The target is MCM-like protein MJ0961 from Methanocaldococcus jannaschii.

Target sequence: RNEELIETLNELGRKKNIIDILSNYLISQIKGYELVKKAIFLQQIKGAFKFLPDGTPLRRDSHILLITDPGIGKSTMLRRIARLFPQNAYASVTTATGGGLTAIVTREATEIGDGWVVKPGVFVRANEGTACIDELTVDKNVMKYILEAMESQTIHVNKGGINVKLPARCAVLAACNPKRGRFDRNLTVIEQIDIPAPLLSRFDLIFPLMDKPNRKSDEEIAEHILNTHIETATKDYKILGAIDIDGITVDEKLLKYYIIYARSCAYIEENQDLYLGEFDETKLIMPYLTDKAKKMIKKYYLEMRKLGEGDNPIPITARQLEAIIRIAEMHAKARLSDKVEDVDAEVAISIIDDCLKQVAYD

Starting nanobody binder, numbered sequentially along the chain: EVQLVESGGGVVQPGGSLRLSCAASGFTFSSYTLYWYRQAAGIERELIASIDIGGDTNYVDSVKGRFTISRDNSENTMYLQMNSLRAEDTGLYYCATDYYDFLTGSEYDYWGQGTLVTVSS

The two are predicted to dock like this:
């Protein structure tokens, strides 16, 4: 049974377009926006698990901000990702507090008196998963908690004799509307972002999702919706939540197994028992960055640094270089490869470049 | 400028009911955990109920099933509904909150003046 599952997962990974197919399956609420869907799918795979020479773990999570017009389905999409795994979590920041996002420390009654209890907030609950943060606010007090959580990936509690460090190693998938509720095509994207620059700089990927009045796109969306309703009426409803890929039926369960298999690098022979048994992080083998991929990424970074010497509003920095590497690692893992190759670098670059062009230059 | 003002205390017979209120001002009410304490004569204050910012409640065993803590963030008011009162419930009832800022490490305790509940025949 496990051998049959592994064979199926490996067969899926050999398909050249598997990442496009699975990302569209995961994020079915939006028509188009393939790079955004791919980025969110890759976010679920996570980057390589690596350490600096001093033992400090490198950040393997990428943070994504969606800035959307109304009606795109951002809340539904965030809830979809939040339900994908038990370690994913959802919160709306408009109703949240700093404690609700990080940790609440309360006294609770016991027979021997009162005791201090620490209750995890969203970032702690989403440890090793994804924190889906809807309706991101600009309140600077809330911003400080978000910045600390995203930057340190820990929450330190020192209250009432309690001195604990809560892990918050999570990816952030956040969404908000533009400053005036919807995008104005006559303004740049950066002018319409109602998020302070310190917080904005913590997101690796910033995607504007505009409700464009495009007749071709509207026809495609309408046809997709209509075909879904037609298929539902003519088929067993329980089967309609699945897709077929060359004779393999892919449903929610198989999608989850694929992500876990890719995330753990269990497809690498030395790691094959990681999700079936005990595993040792120090023995985990990750895809390595090939010379070709390294050269391609370095070239792009240096070219974009050169352009940033002018009056560019958002120059590429070392953070973006690290983000490109993480995304390339995610893409290699998502296709079940033990190498980060030039094709992975190409996809990572295209995602970053698309974000920069839409936010910084246009 | 933080103020917590209790009301609703009084004299009641065993088995009776009272509802205590705590009106709060001077802070963002919805952001803090709230508490009811009671103090009987000759005894230290006892935490009897708490309600956090998410509405999760906790009770000391002696009041479970009889007392209900609640909060109304729109009115900046916390309540304690006390049913099936016993003579041992007699005491001074305080509302309280504490403040902790994870970023600065600042913490403060705030207390009301108390409202007296007497359960006697």
């Amino acid at each position: 049974r496990n051998e049959e599952l592994i064979e199926t997962l490996n067969e899926l990974g050999r398909k050249k377009n598997i990442i496009d197919i699975l990302s569209n399956y995961l994020i079915s609420q939006i028509k188009g926006y393939e790079l955004v869907k791919k980025a969110i799918f890759l976010q679920q795979i996570k980057g390589a698990f690596k350490f600096l020479p001093d033992g400090t773990p490198l950040r393997r999570d990428s943070h994504i901000l969606l800035i959307t017009d109304p009606g795109i389905g951002k809340s539904t999409m965030l809830r979809r990702i939040a339900r994908l795994f038990p370690q994913n979590a959802y919160a709306s920041v408009t109703t949240a507090t700093g404690g609700g996002l990080t940790a609440i420390v309360t006294r609770e009654a016991t027979e021997i008196g009162d005791g201090w209890v620490v209750k995890p907030g969203v970032f702690v609950r989403a440890n090793e998963g994804t924190a889906c943060i809807d309706e991101l606010t600009v309140d600077k007090n809330v911003m400080k908690y978000i910045l600390e959580a995203m930057e340190s990936q820990t929450i330190h509690v020192n209250k009432g004799g309690i001195n604990v460090k809560l892990p918050a190693r999570c990816a952030v998938l956040a969404a908000c509307n533009p400053k005036r509720g919807r995008f104005d095509r006559n303004l740049t994207v950066i002018e319409q972002i109602d998020i302070p620059a310190p917080l904005l700089s913590r997101f690796d990927l910033i995607f504007p999702l505009m409700d464009k009045p495009n007749r071709k796109s509207d026809e495609e969306i309408a046809e997709h919706i209509l075909n879904t309703h037609i298929e539902t009426a003519t088929k067993d409803y329980k089967i309609l939540g699945a897709i077929d890929i060359d004779g393999i039926t892919v449903d929610e369960k198989l999608l989850k197994y694929y992500i876990i298999y890719a995330r753990s690098c269990a497809y690498i022979e030395e790691n094959q028992d990681l999700y079936l048994g005990e595993f040792d992080e120090t023995k985990l083998i990750m895809p390595y960055l090939t010379d070709k991929a390294k050269k391609m990424i370095k070239k792009y970074y240096l070219e974009m640094r050169k352009l940033g010497e002018g009056d560019n509003p958002i120059p590429i920095t070392a953070r973006q270089l690290e983000a490109i590497i993480r995304i390339a690692e995610m893409h290699a893992k998502a296709r079940l490869s033990d190498k980060v190759e030039d094709v992975d670098a190409e996809v990572a670059i295209s995602i970053i470049d698309d974000c920069l062009k839409q936010v910084a230059y246009d | 400028e933080v103020q917590l003002v209790e009301s609703g205390g009084g004299v009641v017979q065993p088995g009776g009911s009272l509802r205590l209120s705590c009106a709060a001002s001077g802070f963002t009410f919805s952001s803090y955990t709230l508490y009811w304490y009671r103090q009987a004569a000759g005894i230290e204050r006892e935490l009897i109920a708490s309600i956090d910012i998410g509405g999760d409640t906790n009770y000391v065993d002696s009041v479970k099933g009889r007392f209900t803590i609640s909060r109304d963030n729109s009115e900046n008011t916390m309540y304690l509904q006390m049913n099936s009162l016993r003579a041992e419930d007699t005491g001074l009832y305080y509302c309280a909150t504490d403040y902790y800022d994870f970023l600065t490490g600042s913490e403060y305790d705030y207390w009301g003046q108390g409202t007296l509940v007497t359960v006697s025949s």

All structures and binding effects here come from computed models of the complex, not from measurement.

## Mutant 1: positions 33, 53 and 56

A binder with glutamate in place of Thr33, threonine in place of Ile53 and serine in place of Asp56 comes out far behind the starting design in the prediction. Originally, Thr33 rests on target Thr106, Ile53 lies against target Thr97 and Ile104, and Asp56 grazes target Lys119. The mutant cannot be placed reliably on the target, so the cause is unclear.

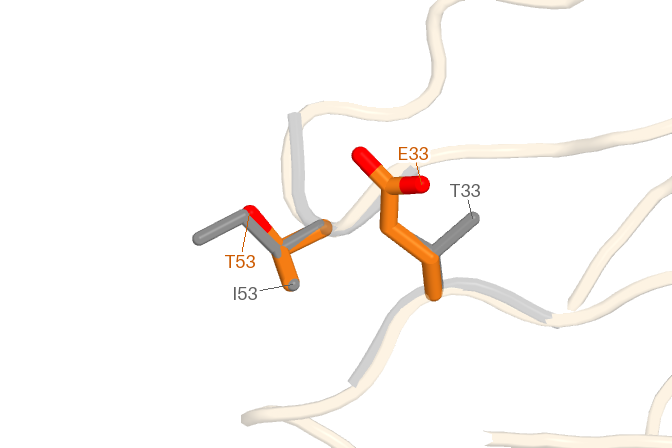
Binder substitutions at 33 and 53, with the old binder overlaid on the new pose, old side chains gray, new ones orange and no target residue (blue elsewhere) near enough to draw. In every panel, a dashed line is a polar contact in that particular model; the discussion ignores those that don't recur across predictions.

## Mutant 2: positions 31 and 53

Aspartate in place of Ser31, with threonine in place of Ile53, is expected to help, and this mutant becomes the running best. Position 31 still only brushes target Thr97, while the smaller Thr53 draws back from target Thr97 and Ile104. Less bulk may let the loops settle better, but neither substitution is tested alone.

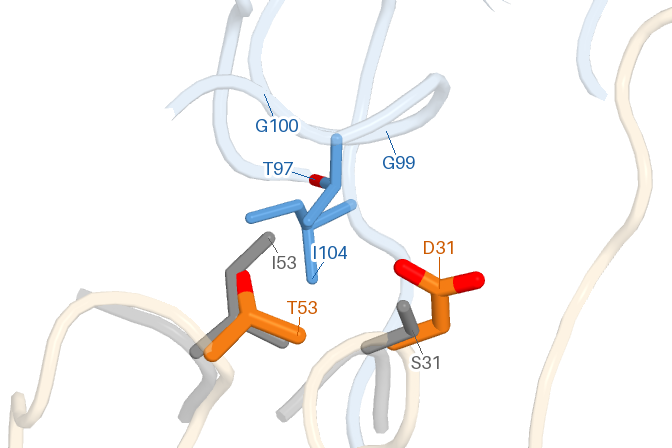
Binder Asp31 and Thr53 replacing serine and isoleucine, with target Thr97, Gly99, Gly100 and Ile104.

## Mutant 3: position 54

Tyrosine in place of Gly54 comes out slightly ahead in the prediction and is kept. Glycine at this CDR2 position makes no lasting contact. Tyrosine lies against target Gly100 and Ile104 and hydrogen bonds to the Gly100 backbone, so its ring probably fills unused space beside a residue with no side chain.

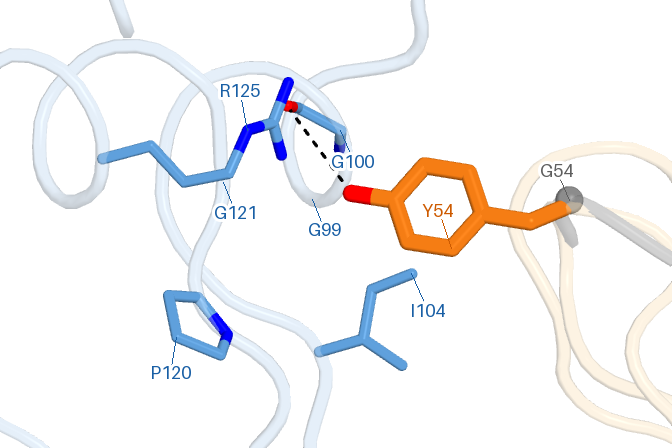
Binder Tyr54 replacing glycine, with target Gly100, Ile104 and Pro120.

## Mutant 4: positions 33, 61 and 106

Glutamine in place of Thr33, lysine in place of Asp61 and threonine in place of Ser106 leave predicted binding about level and are not kept. Gln33 retains the contact with target Thr106, reaches Ile104 and hydrogen bonds to the Val105 backbone. Lys61 meets target Glu111, removing a pairing of like charges, and binder position 106 stays off the target. These attractive-looking changes bring no net gain.

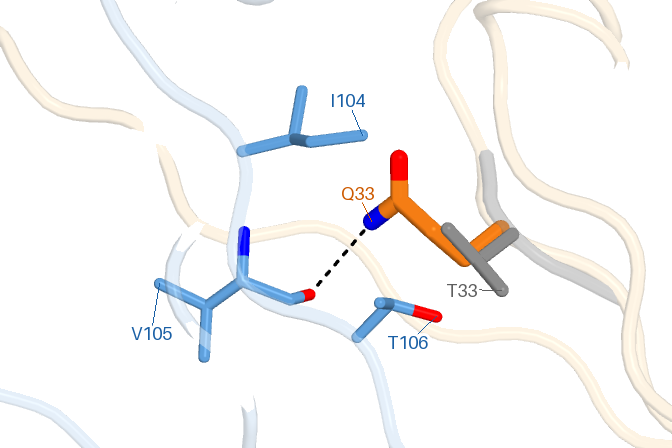
Binder Gln33 replacing threonine, with target Ile104, Val105 and Thr106.

## Mutant 5: positions 30, 61 and 110

Arginine in place of Ser30, lysine in place of Asp61 and histidine in place of Tyr110 are expected to make little difference, and the running best stands. Whereas Ser30 only skims target Thr97, Arg30 forms a salt bridge with target Asp139 and a hydrogen bond to the Ala96 backbone. Lys61 and His110 make no stable contact. The cost of stripping water from charged groups may offset the new bonds.

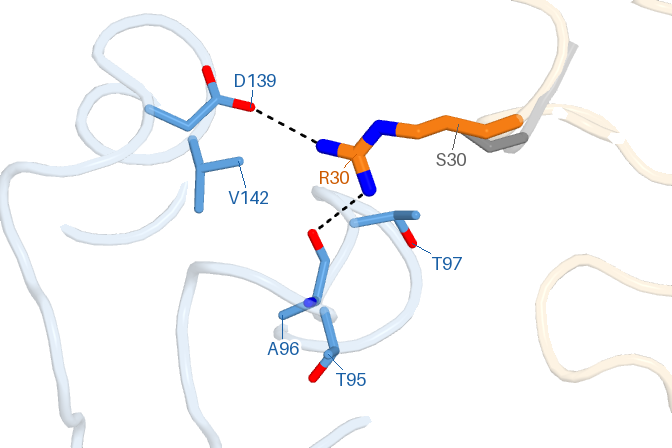
Binder Arg30 replacing serine, with target Ala96, Thr97 and Asp139.

## Mutant 6: positions 52 and 98 to 100

With tryptophan in place of both Asp52 and Asp98, methionine in place of Tyr99 and glutamine in place of Tyr100, the binder falls far behind in the prediction, and the set is dropped. Asp52's salt bridge to target Lys119 disappears, as do the CDR3 contacts with target Trp116, Tyr145 and Val157 to Lys159. The binder docks differently, with Trp52 against target Val124, Trp98 against target Lys119 and Gln100 against target Tyr90. Losing several anchors at once probably explains the shift.

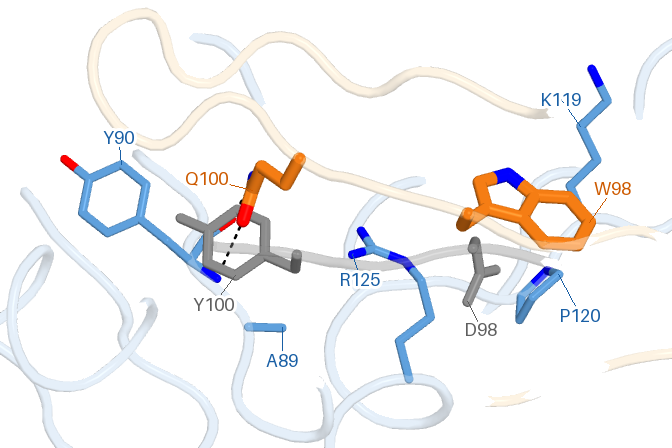
Binder Trp98 and Gln100 replacing aspartate and tyrosine, with the old binder overlaid on the new pose beside target Tyr90, Lys119 and Arg125.

## Mutant 7: positions 30, 61, 102 and 110

Arginine in place of Ser30, lysine in place of Asp61, tryptophan in place of Phe102 and histidine in place of Tyr110 together come out ahead in the prediction, and all are carried forward. Only Trp102 distinguishes this from mutant 5, so it accounts for the gain in this background. Phe102 rests on target Ile155, while the larger indole also covers target Thr102, Tyr145 and Glu148. Its ring NH allows a hydrogen bond to that threonine, which a phenyl ring cannot offer.

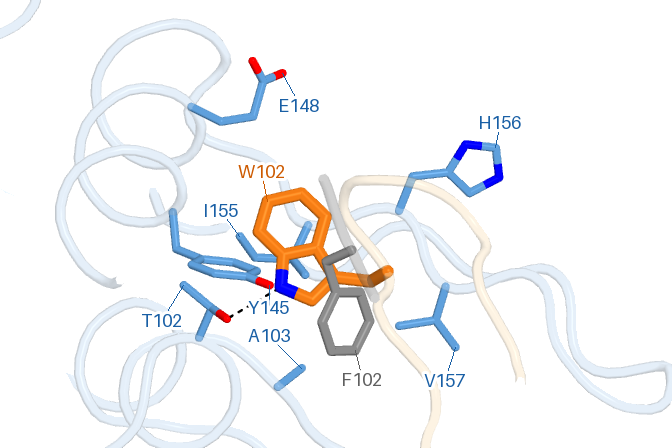
Binder Trp102 replacing phenylalanine, with target Thr102, Tyr145, Glu148 and Ile155.

## Mutant 8: positions 33 and 102

Glutamine in place of Thr33, with phenylalanine in place of Trp102, roughly ties the running best in the prediction and is not adopted. Phe102 loses the hydrogen bond to target Thr102 but this time keeps all of tryptophan's neighbors. Gln33 again bonds to the target Val105 backbone. The effects may cancel, or tryptophan's advantage may depend on its surroundings.

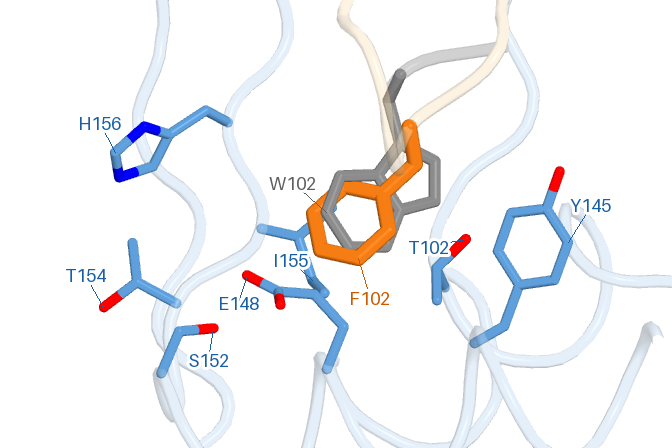
Binder Phe102 replacing tryptophan, with target Thr102, Tyr145, Glu148 and Ile155.

## Mutant 9: positions 33 and 99

Glutamine in place of Thr33 and histidine in place of Tyr99 are expected to help slightly, and both are kept. Gln33 adds its bond to the target Val105 backbone, while His99 gives up a faint contact with target Tyr145. As in mutants 4 and 8, binder Tyr35 and Ser50 gain hydrogen bonds to target Thr106 and the Arg107 backbone, respectively. A closer fit along this strand may contribute, although neither substitution is isolated.

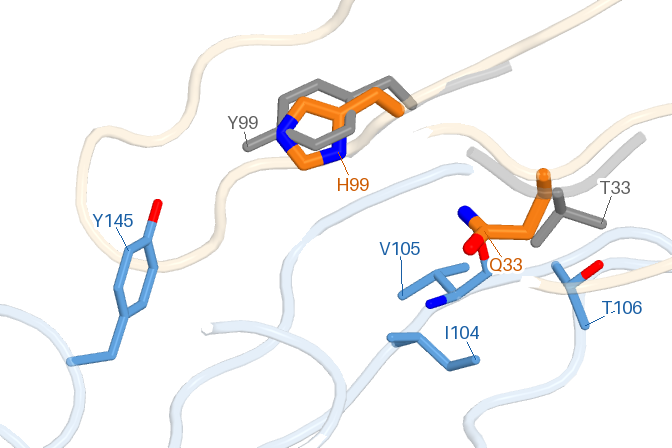
Binder Gln33 and His99 replacing threonine and tyrosine, with target Val105, Thr106 and Tyr145.

## Mutant 10: position 53

Methionine in place of Thr53 is expected to hurt greatly and is discarded. It presses against target Thr97 and Ile104, which threonine hardly reaches, but binder Asp52 loses contact with Ile104 and binder Tyr54 loses its bond to target Gly100. Bulk here appears to displace useful neighbors, consistent with the gain when isoleucine is removed in mutant 2.

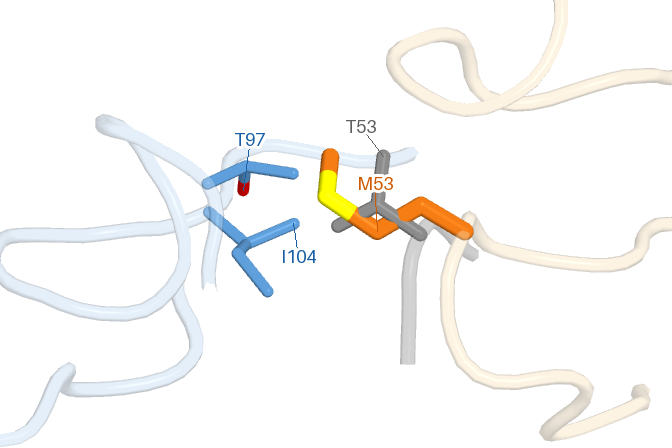
Binder Met53 replacing threonine, with target Thr97 and Ile104.

## Mutant 11: positions 32 and 99

With histidine in place of Tyr32 and tyrosine in place of His99, the prediction hardly moves, and neither is kept. Position 32 stays off the target, and Tyr99 only grazes target Tyr145 and Lys159. Both positions seem peripheral.

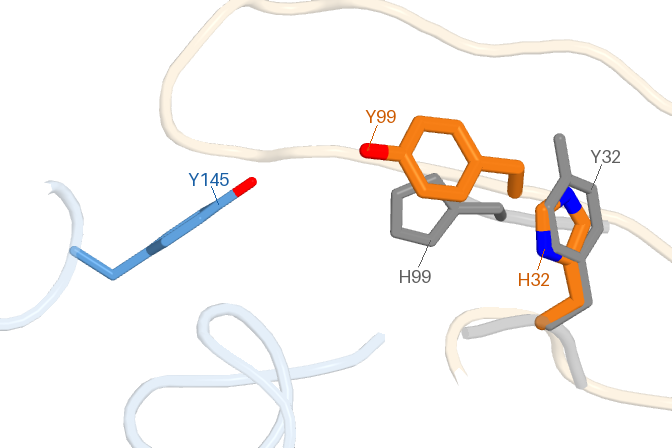
Binder His32 and Tyr99 replacing tyrosine and histidine, with target Tyr145.

## Mutant 12: position 58

Histidine in place of Asn58 comes out far behind in the prediction, so asparagine stays. Histidine preserves the contact with target Glu108 and the bond to the Ala109 backbone, and adds packing against Ala109. However, binder Gln33, Ser50 and Asp52 lose interactions with target Thr106, Arg107 and Ile104, respectively. The larger ring may lever the binder away from this strand.

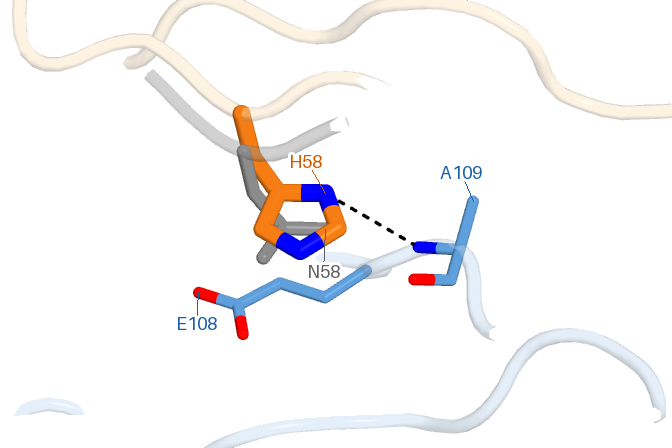
Binder His58 replacing asparagine, with target Glu108 and Ala109.

## Mutant 13: position 109

Glutamate in place of Asp109 edges slightly ahead in the prediction and enters the running best. Neither side chain holds a contact with the target, and binder Lys61 loses a salt bridge to target Glu111. The contacts do not explain the gain.

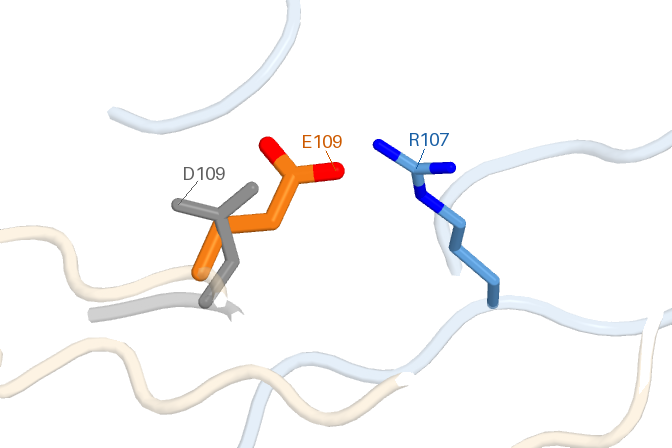
Binder Glu109 replacing aspartate, with target Arg107.

## Mutant 14: position 109

Tryptophan in place of Glu109 is expected to hurt and is not kept. The indole gains contact with target Trp116, but salt bridges from binder Asp56 to target Lys119 and from binder Glu107 to target Lys159 are lost. A new bridge from binder Asp98 to Lys159 apparently does not compensate.

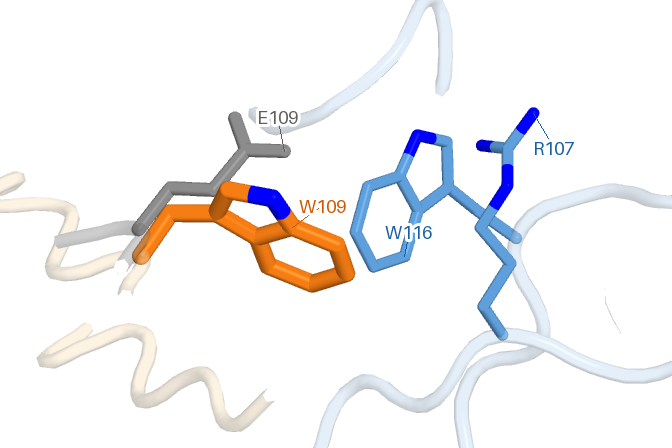
Binder Trp109 replacing glutamate, with target Arg107 and Trp116.

## Mutant 15: positions 32, 33 and 99

Histidine in place of Tyr32, threonine in place of Gln33 and tyrosine in place of His99 come out about even in the prediction, leaving the running best unchanged. Thr33 still touches target Thr106, but the three strand hydrogen bonds gained in mutant 9 vanish. Positions 32 and 99 make little or no contact. Any benefit of Gln33 therefore looks small.

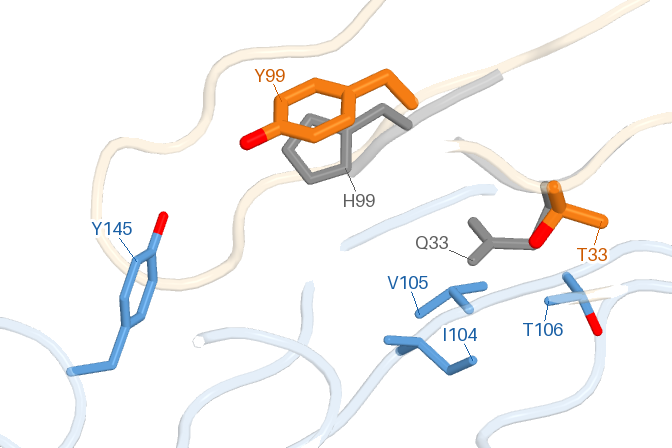
Binder Thr33 and Tyr99 replacing glutamine and histidine, with target Val105, Thr106 and Tyr145.

## What the predictions favor

Mutant 13 is the overall best, far ahead of the starting design in the prediction and with a confidently modelled interface. It carries Arg30, Asp31, Gln33, Thr53, Tyr54, Lys61, His99, Trp102, Glu109 and His110.

Final sequence: EVQLVESGGGVVQPGGSLRLSCAASGFTFRDYQLYWYRQAAGIERELIASIDTYGDTNYVKSVKGRFTISRDNSENTMYLQMNSLRAEDTGLYYCATDHYDWLTGSEYEHWGQGTLVTVSS

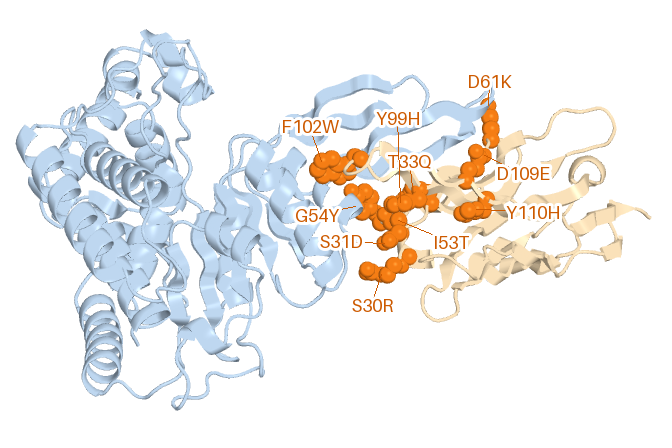
The final complex, with the target pale blue, the binder pale orange and side chains that differ from the start as orange spheres.

The predictions favor a binder that follows the target strand from Ile104 to Ala109, with polar residues at binder positions 35, 50 and 58, and optionally glutamine at 33, bonding to its backbone, and Leu47 packed alongside. Aromatic side chains suit the flanking surfaces: tyrosine at 54 over target Gly100, tyrosine at 100 along target Val157 to Lys159, and preferably tryptophan at 102, which joins binder Leu103 against target Tyr145 and Glu148. Acidic residues at 52 and 56 pair with target Lys119, and one at 107 with target Lys159.

The predictions disfavor methionine at 53 and histidine at 58, where compact threonine and asparagine fare much better, as well as tryptophan at 109 and the combined substitutions of mutants 1 and 6. Added bulk appears useful only where it leaves the neighboring contacts largely intact.